Antibody Fv variants against a TfoX N-terminal domain-containing protein

The target is a TfoX N-terminal domain-containing protein from Actinomycetota.

Target sequence: MAVAASGKGGLMVRVPPEDTAKLLDRAHVSPMVMGGRETRGWLRIDAEGVKTKRQLESWVSRGAGYARSLPPK

Starting Fv, numbered sequentially along each chain: VH: QVQLVQSGAEVKKPGASVKVSCKASGYTFTDHNIHWVRQAPGQGLEWMGTIVPLIDIANYAQKFQGRVSMTRDTSTSTVYMELSSLRYEDTAVYYCARIYNPFGYYDDYSEEEKQDYWGQGTLVTVSS VL: QSVLTQPASVSGSPGQSITISCTGTSSDAGGFDLVSWYQQHPGKAPKLMIYENTKRPSGVSSRFSGSKSGNTASLTISGLQAEDEADYYCFSLDDDFDLVFGGGTKLTVL

Predicted structure:
Amino acid sequence: MAVAASGKGGLMVRVPPEDTAKLLDRAHVSPMVMGGRETRGWLRIDAEGVKTKRQLESWVSRGAGYARSLPPK
Amino acid sequence: QVQLVQSGAEVKKPGASVKVSCKASGYTFTDHNIHWVRQAPGQGLEWMGTIVPLIDIANYAQKFQGRVSMTRDTSTSTVYMELSSLRYEDTAVYYCARIYNPFGYYDDYSEEEKQDYWGQGTLVTVSS
Amino acid sequence: QSVLTQPASVSGSPGQSITISCTGTSSDAGGFDLVSWYQQHPGKAPKLMIYENTKRPSGVSSRFSGSKSGNTASLTISGLQAEDEADYYCFSLDDDFDLVFGGGTKLTVL
Repeated sequence: MAVAASGKGGLMVRVPPEDTAKLLDRAHVSPMVMGGRETRGWLRIDAEGVKTKRQLESWVSRGAGYARSLPPK
Repeated sequence: QVQLVQSGAEVKKPGASVKVSCKASGYTFTDHNIHWVRQAPGQGLEWMGTIVPLIDIANYAQKFQGRVSMTRDTSTSTVYMELSSLRYEDTAVYYCARIYNPFGYYDDYSEEEKQDYWGQGTLVTVSS
Repeated sequence: QSVLTQPASVSGSPGQSITISCTGTSSDAGGFDLVSWYQQHPGKAPKLMIYENTKRPSGVSSRFSGSKSGNTASLTISGLQAEDEADYYCFSLDDDFDLVFGGGTKLTVL
């Protein structure tokens, strides 16, 4: 999975784990938290961070691009 | 009240395609993912993919990559699953579902949001 | 094939408690971290009984309880009743956040 709705108009996006620190510096970006624990390689983008078409398409392209670069299971 | 209503049963020949619809009502259509799950007779549940209506993007199970397509129409709050190159083993009941927060993202969910909603299922029979 | 392993069948007598196991592999990527349980009667859609390992949705009997320790999740049904006879599936995510169901367990009430 590469991108999904995370509720309340936001998205969760899969990213290279090594990019996490720099992407978390952006507004409206937080770690994806699963069961009270941060999930490595996933970010939560709130509704304000994806309210424009350009922002939305940028995040979608990032998630889809990374997922396609991974080896098949 | 959240409701997912699916299109009726289909009979198809091997090699054909089938398109199943799932009309959502009672909630903000773009706030939730919709999952497609099938169940062959006497078999278990099998995830096929997830459509994200907000962005019209689907995530497919590797098994179905290349012959499944999931789309949505926000004006009718409807999602579609199309399976091509049908085989006898594709005979199954196909469900659409809004599954409660399988990703575990913490938010202030209402009790209504802390529920699963499943369509009634659509039987697709592949027969010559 | 499912990567979540369940026994094919379990049985119990009315009034007893039974436990259904689900074995997966937990990881730092989030795979097999949160487990849900579904009940399915013949001809019906699955019904969510447990989510986030231990929580019950509104309207689910407290006779159903969930737990998870390491790589094993468990569904326990106390005070077994005839209507509990159904198929039960554990459910979680793999490390790619793809959805995964266990193979299912047929519960028979004798």

Every structure and binding outcome here comes from computation rather than experiment.

Variant 1. Heavy F103N replaces a CDR-H3 ring that rests against target M1, A4 and M12. For this binder, the mutation is predicted to hinder binding greatly, so the starting design remains the incumbent. No reliable complex emerges. A small polar amide probably cannot cover this nonpolar patch.

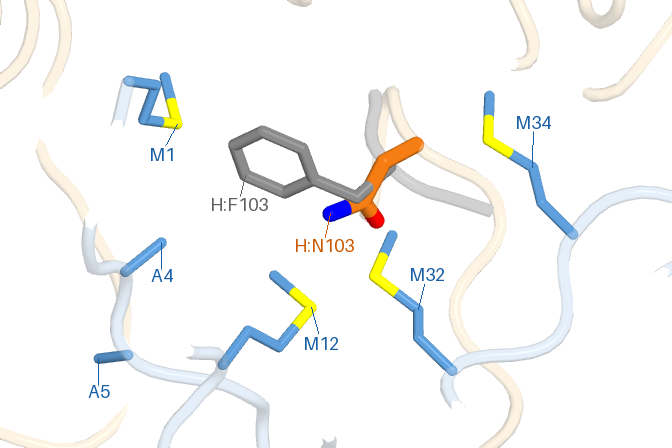
Heavy F103N is shown with the old side chain gray, the new one orange, and target residues including M1, A4 and M12 blue. Each close-up shows one of several predicted models, with close polar atoms joined by dashes; the text counts only contacts that most of the models share.

Variant 2. Heavy D107N neutralizes a CDR-H3 aspartate lying against target K8. Scoring it suggests poorer binding than the incumbent's. The placement is uncertain, but lost attraction to the lysine is a plausible cause.

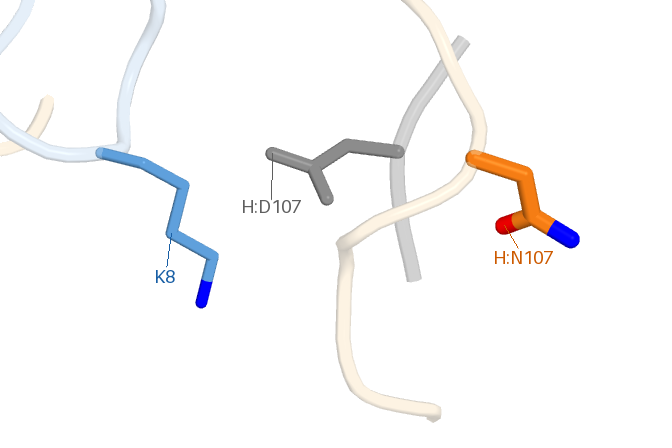
Heavy D107N is shown beside target K8.

Variant 3. Heavy F103A removes the ring touching target M1, A4 and M12, while light D94T replaces a CDR-L3 aspartate salt-bridged to target K73. Built from the incumbent, this variant is predicted to be much the weaker binder. It has no dependable pose. Lost packing, lost charge or both could be responsible.

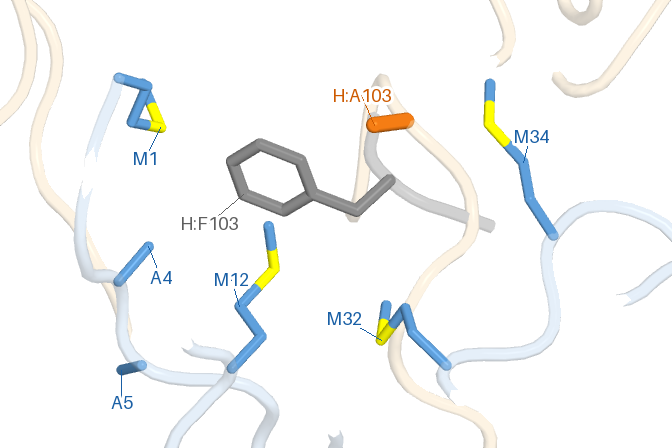
Heavy F103A is laid onto the earlier design's pose, near target M1, A4 and M12.

Variant 4. Heavy D108Q changes a CDR-H3 residue that grazes target K8, and light F97D changes a CDR-L3 ring set among target M12, M34, T39 and W42. With both, predicted binding weakens sharply. The new contacts are unresolved. Burying a carboxylate in that largely hydrophobic patch is probably costly, though neither mutation is tested alone.

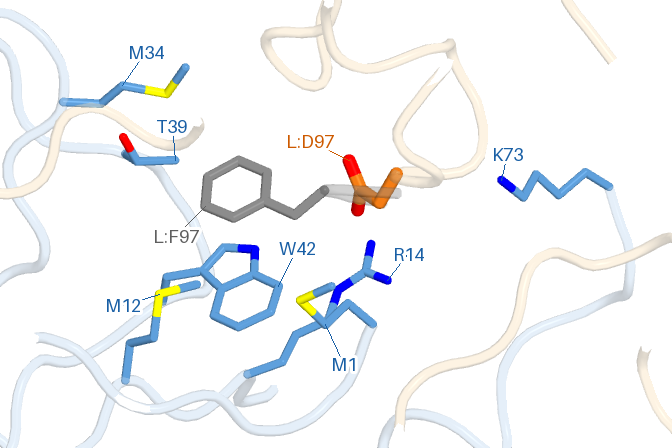
Light F97D is laid onto the earlier design's pose, near target M12, M34, T39 and W42.

Variant 5. Light L99G removes a CDR-L3 side chain that only brushes target M1. Under this mutation, the interface is expected to become far weaker. The model finds no convincing arrangement. So marginal a contact does not explain the loss; the leucine may support the loop's shape.

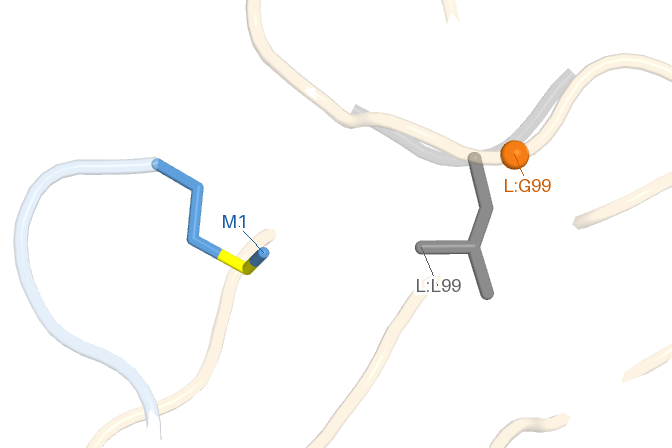
Light L99G is shown beside target M1.

Variant 6. Heavy F103E puts an acid where the ring meets target M1, A4 and M12. For this binder, the change severely hinders modelled binding. No trustworthy pose results, and a charged group likely suits this nonpolar surface poorly.

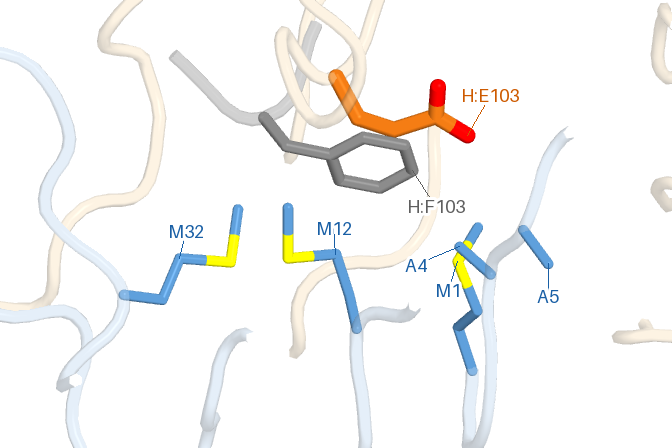
Heavy F103E is shown near target M1, A4 and M12.

Variant 7. Heavy N33F replaces a CDR-H1 asparagine that touches target A5 and hydrogen-bonds to its backbone. Scoring suggests far poorer binding. The geometry is uncertain, but phenylalanine cannot make that bond and may crowd the target strand.

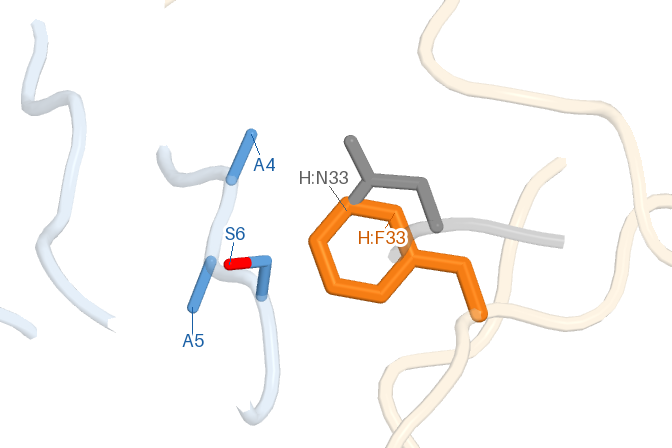
Heavy N33F is shown with target A4, A5 and S6.

Variant 8. Heavy Y106I alters a CDR-H3 residue skimming target V33, and light D94E lengthens the acid paired with target K73. Against the incumbent, this variant is computed to be the weaker binder. It cannot be placed reliably. Altered loop packing or salt-bridge geometry could contribute, and the pair does not separate them.

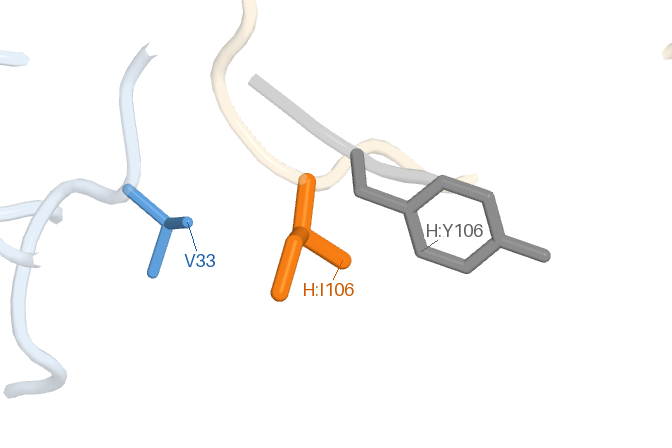
Heavy Y106I is shown beside target V33.

Variant 9. Light L93G removes a CDR-L3 leucine in glancing contact with target M34. With it, predicted binding weakens greatly. No clear pose emerges, and the old contact alone does not account for this. Glycine may loosen a loop that presents several binding residues.

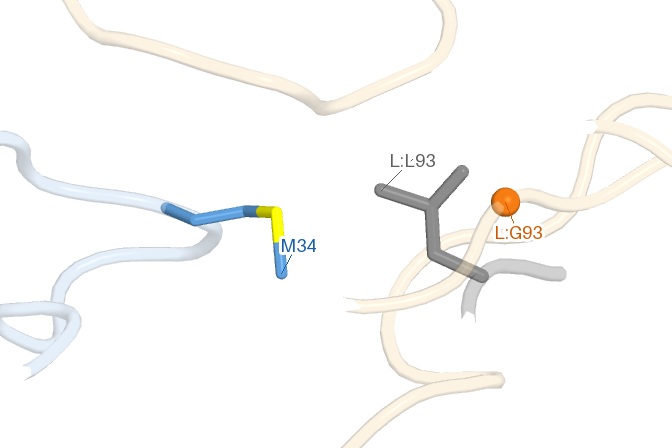
Light L93G is shown beside target M34.

Variant 10. Heavy F103Y adds a hydroxyl to the ring contacting target M1, A4 and M12. Under this mutation, the interface is expected to become much weaker. The complex is poorly defined. The site may lack room or a hydrogen-bond partner for a polar group at the ring's tip.

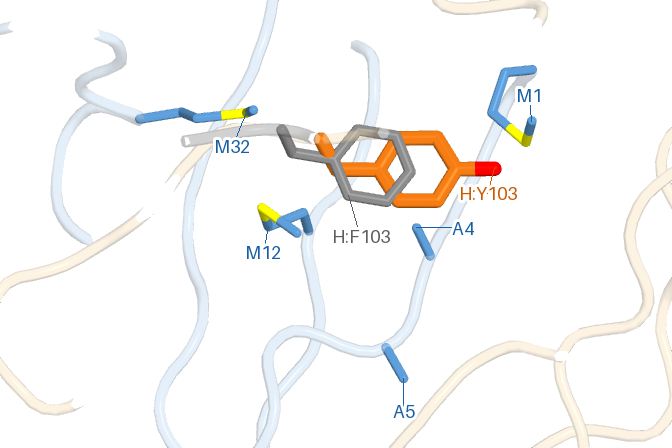
Heavy F103Y is shown near target M1, A4 and M12.

Variant 11. Heavy I57F enlarges a CDR-H2 side chain resting on target V60. For this binder, the mutation is predicted to help binding greatly, and the variant becomes the incumbent. The ring keeps target V60 and adds A2, V3 and A64, probably filling space between the N-terminal segment and the helix. Elsewhere, heavy D31 gains a backbone hydrogen bond with target G7, heavy F103 replaces heavy Y105 against target M32, and light F97 leaves target M12.

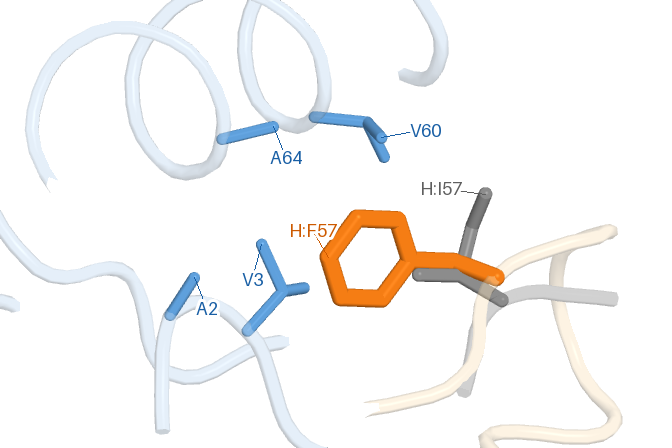
Heavy I57F is shown with target A2, V3, V60 and A64.

Variant 12. Heavy T50L replaces a CDR-H2 threonine lying against target M1. Scoring suggests far poorer binding than the new incumbent's. Leucine only grazes target M1 and A4. Heavy D31 loses its bonds to target G7 and G9, although CDR-H3 gains contacts with target S6, G7 and G35. The extra bulk may shift how the target sits.

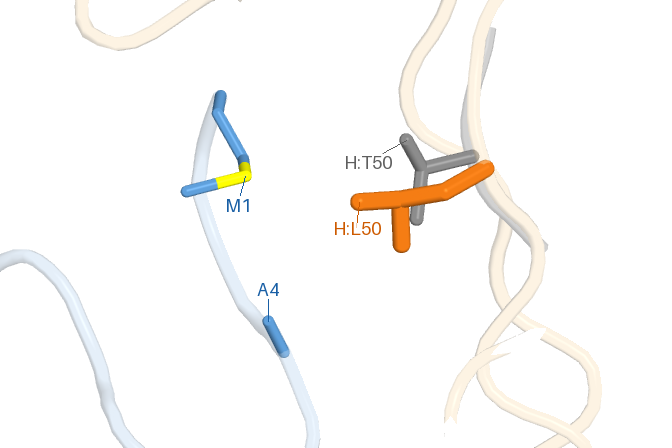
Heavy T50L is shown with target M1 and A4.

Variant 13. Heavy Y105P replaces a CDR-H3 tyrosine that now just brushes target V33 and G35. Built from the incumbent, this variant is predicted to be the stronger binder and is carried forward. Proline contacts target R44, heavy N101 hydrogen-bonds to the target A5 backbone, and heavy F103 reaches target M34. Heavy D31 loses target G7, and heavy Y106 loses target R44. Proline may hold the loop in a better-fitting shape.

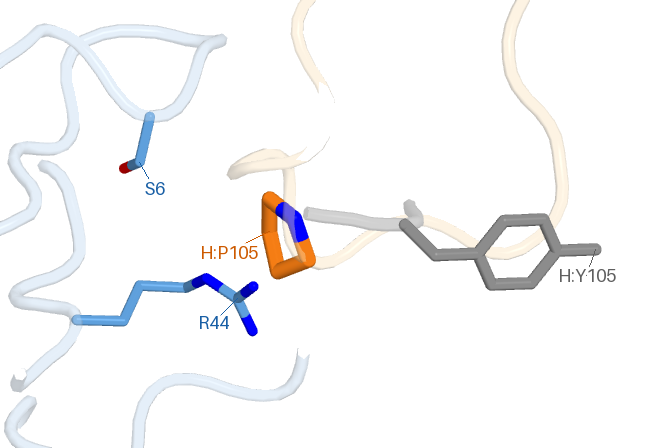
Heavy Y105P is shown near target S6 and R44, with the old binder laid onto the new pose.

Variant 14. Light D94E, now alone, adds a methylene to the acid bridging to target K73. With it, modelled binding weakens sharply. No reliable pose is found. Since the charge is unchanged, aspartate's shorter reach or its fit within CDR-L3 probably matters.

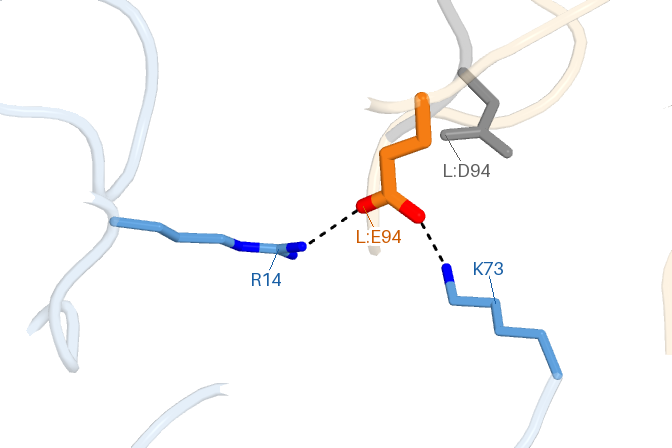
Light D94E is shown with target R14 and K73.

Variant 15. Heavy F103H changes a residue that now contacts target S6, M12, M32 and M34, with its backbone hydrogen-bonded to target R44. Under this mutation, the interface is expected to become far weaker. Histidine packs only against target M1, while heavy N101 loses target A5 and heavy Y106 loses target K8. The smaller, more polar ring likely fills the methionine cluster poorly.

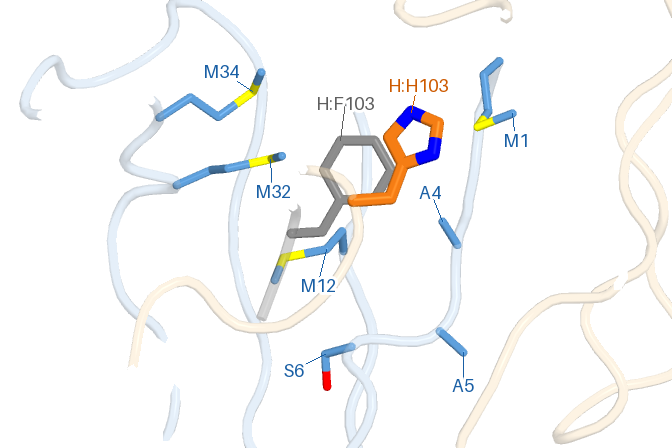
Heavy F103H is shown near target M1, M12, M32 and M34.

Variant 16. Light G30H and light L34F both alter CDR-L1, where the glycine skims target M34, R37 and T39 and the leucine rests on target M34 and G35. For this binder, the pair is predicted to hinder binding. Histidine makes no lasting contact, and phenylalanine keeps the leucine's partners. Heavy N101 loses target A5, and heavy P105 loses target R44. Bulk at either site may disturb the fit of CDR-H3.

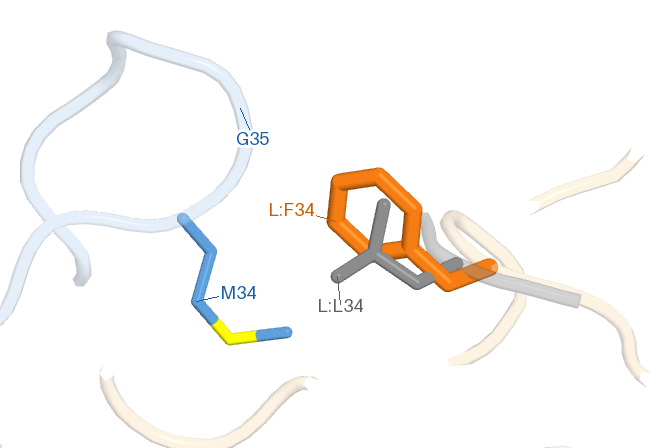
Light L34F is shown with target M34 and G35.

Variant 17. Heavy I55A shortens a CDR-H2 residue touching target V3, L11, L56 and V60, while light F97M replaces the ring against target M12, M34, T39 and W42. Scoring the pair suggests better binding, and it becomes the incumbent. Alanine only brushes the old partners, and methionine trades target M12 for M32. Heavy D31 regains its bond with target G7, while heavy P105 loses target R44 and heavy Y106 loses target K8. Methionine's flexibility or reduced crowding in CDR-H2 may help, but neither mutation can be credited alone.

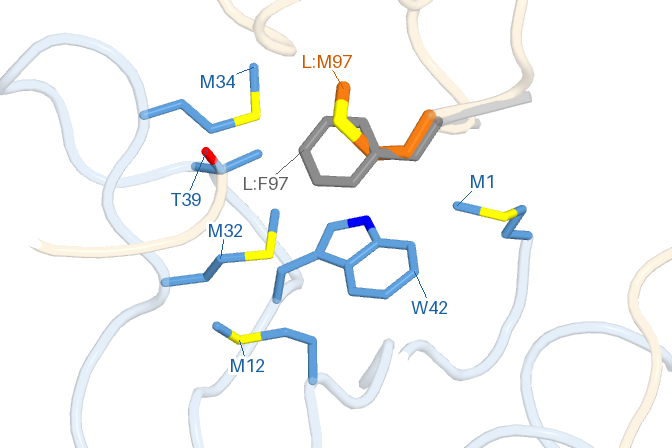
Light F97M is shown near target M32, M34, T39 and W42.

Variant 18. Heavy F103W enlarges the ring now touching target M1, A4, M12, M32 and M34. This variant is predicted to be neither appreciably stronger nor weaker than the incumbent, which stays. Tryptophan exchanges target M1 for S6 and hydrogen-bonds to the target A5 backbone, while its own backbone bonds to target R44. The indole probably preserves the nonpolar packing while satisfying its one polar group.

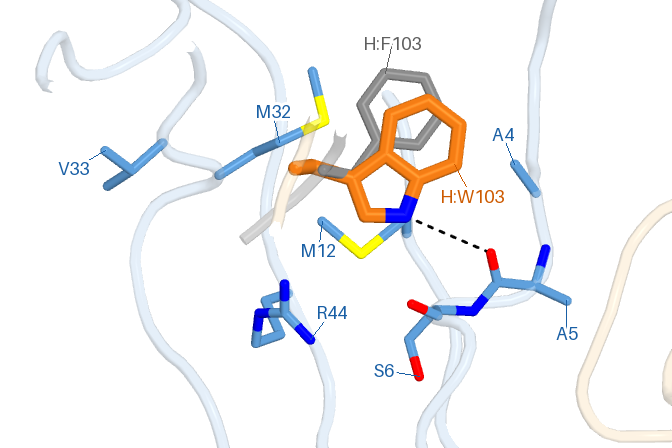
Heavy F103W is shown near target A5, S6, M12, M32 and R44.

The best design overall is variant 17, carrying heavy I55A, I57F and Y105P and light F97M. It is predicted to bind far better than the starting Fv.

Final sequences: VH: QVQLVQSGAEVKKPGASVKVSCKASGYTFTDHNIHWVRQAPGQGLEWMGTIVPLADFANYAQKFQGRVSMTRDTSTSTVYMELSSLRYEDTAVYYCARIYNPFGPYDDYSEEEKQDYWGQGTLVTVSS VL: QSVLTQPASVSGSPGQSITISCTGTSSDAGGFDLVSWYQQHPGKAPKLMIYENTKRPSGVSSRFSGSKSGNTASLTISGLQAEDEADYYCFSLDDDMDLVFGGGTKLTVL

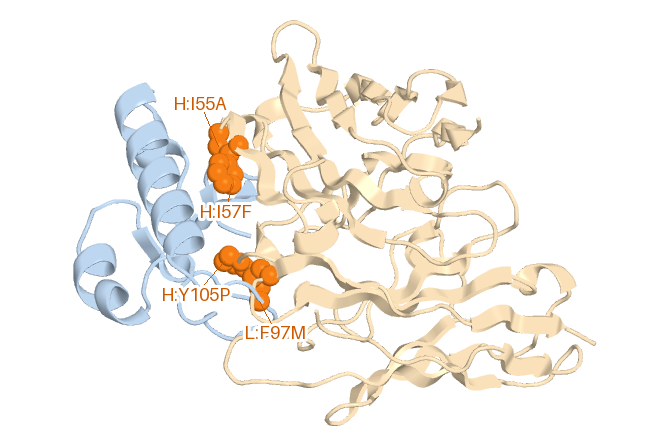
The final complex is shown with the target pale blue, the binder pale orange, and side chains that differ from the start as orange spheres.

The predictions favor hydrophobic coverage of the target's methionine-rich surface. Heavy 103 needs a large, mostly nonpolar aromatic, either phenylalanine or tryptophan. Light 97 suits methionine or phenylalanine against target M34, T39 and W42. Phenylalanine at heavy 57 spans the target's N-terminal segment and helix, and proline is favored over tyrosine at heavy 105. Alanine at heavy 55 is supported only alongside light M97.

Around this core, the models favor closely fitted polar contacts. Heavy N33 and N59 hydrogen-bond to the target's N-terminal backbone. Light D94, D96 and D98 pair with target K73, light D96 also pairs with target R14, and acidic CDR-H3 residues complement target K8.

The predictions argue against small or polar residues at heavy 103, even tyrosine and histidine, and against added bulk at heavy 33 or 50. They also disfavor lengthening light D94, neutralizing heavy D107, and enlarging light 30 and 34 together. Light L93 and L99 are better kept than cut to glycine, however little of the target they touch.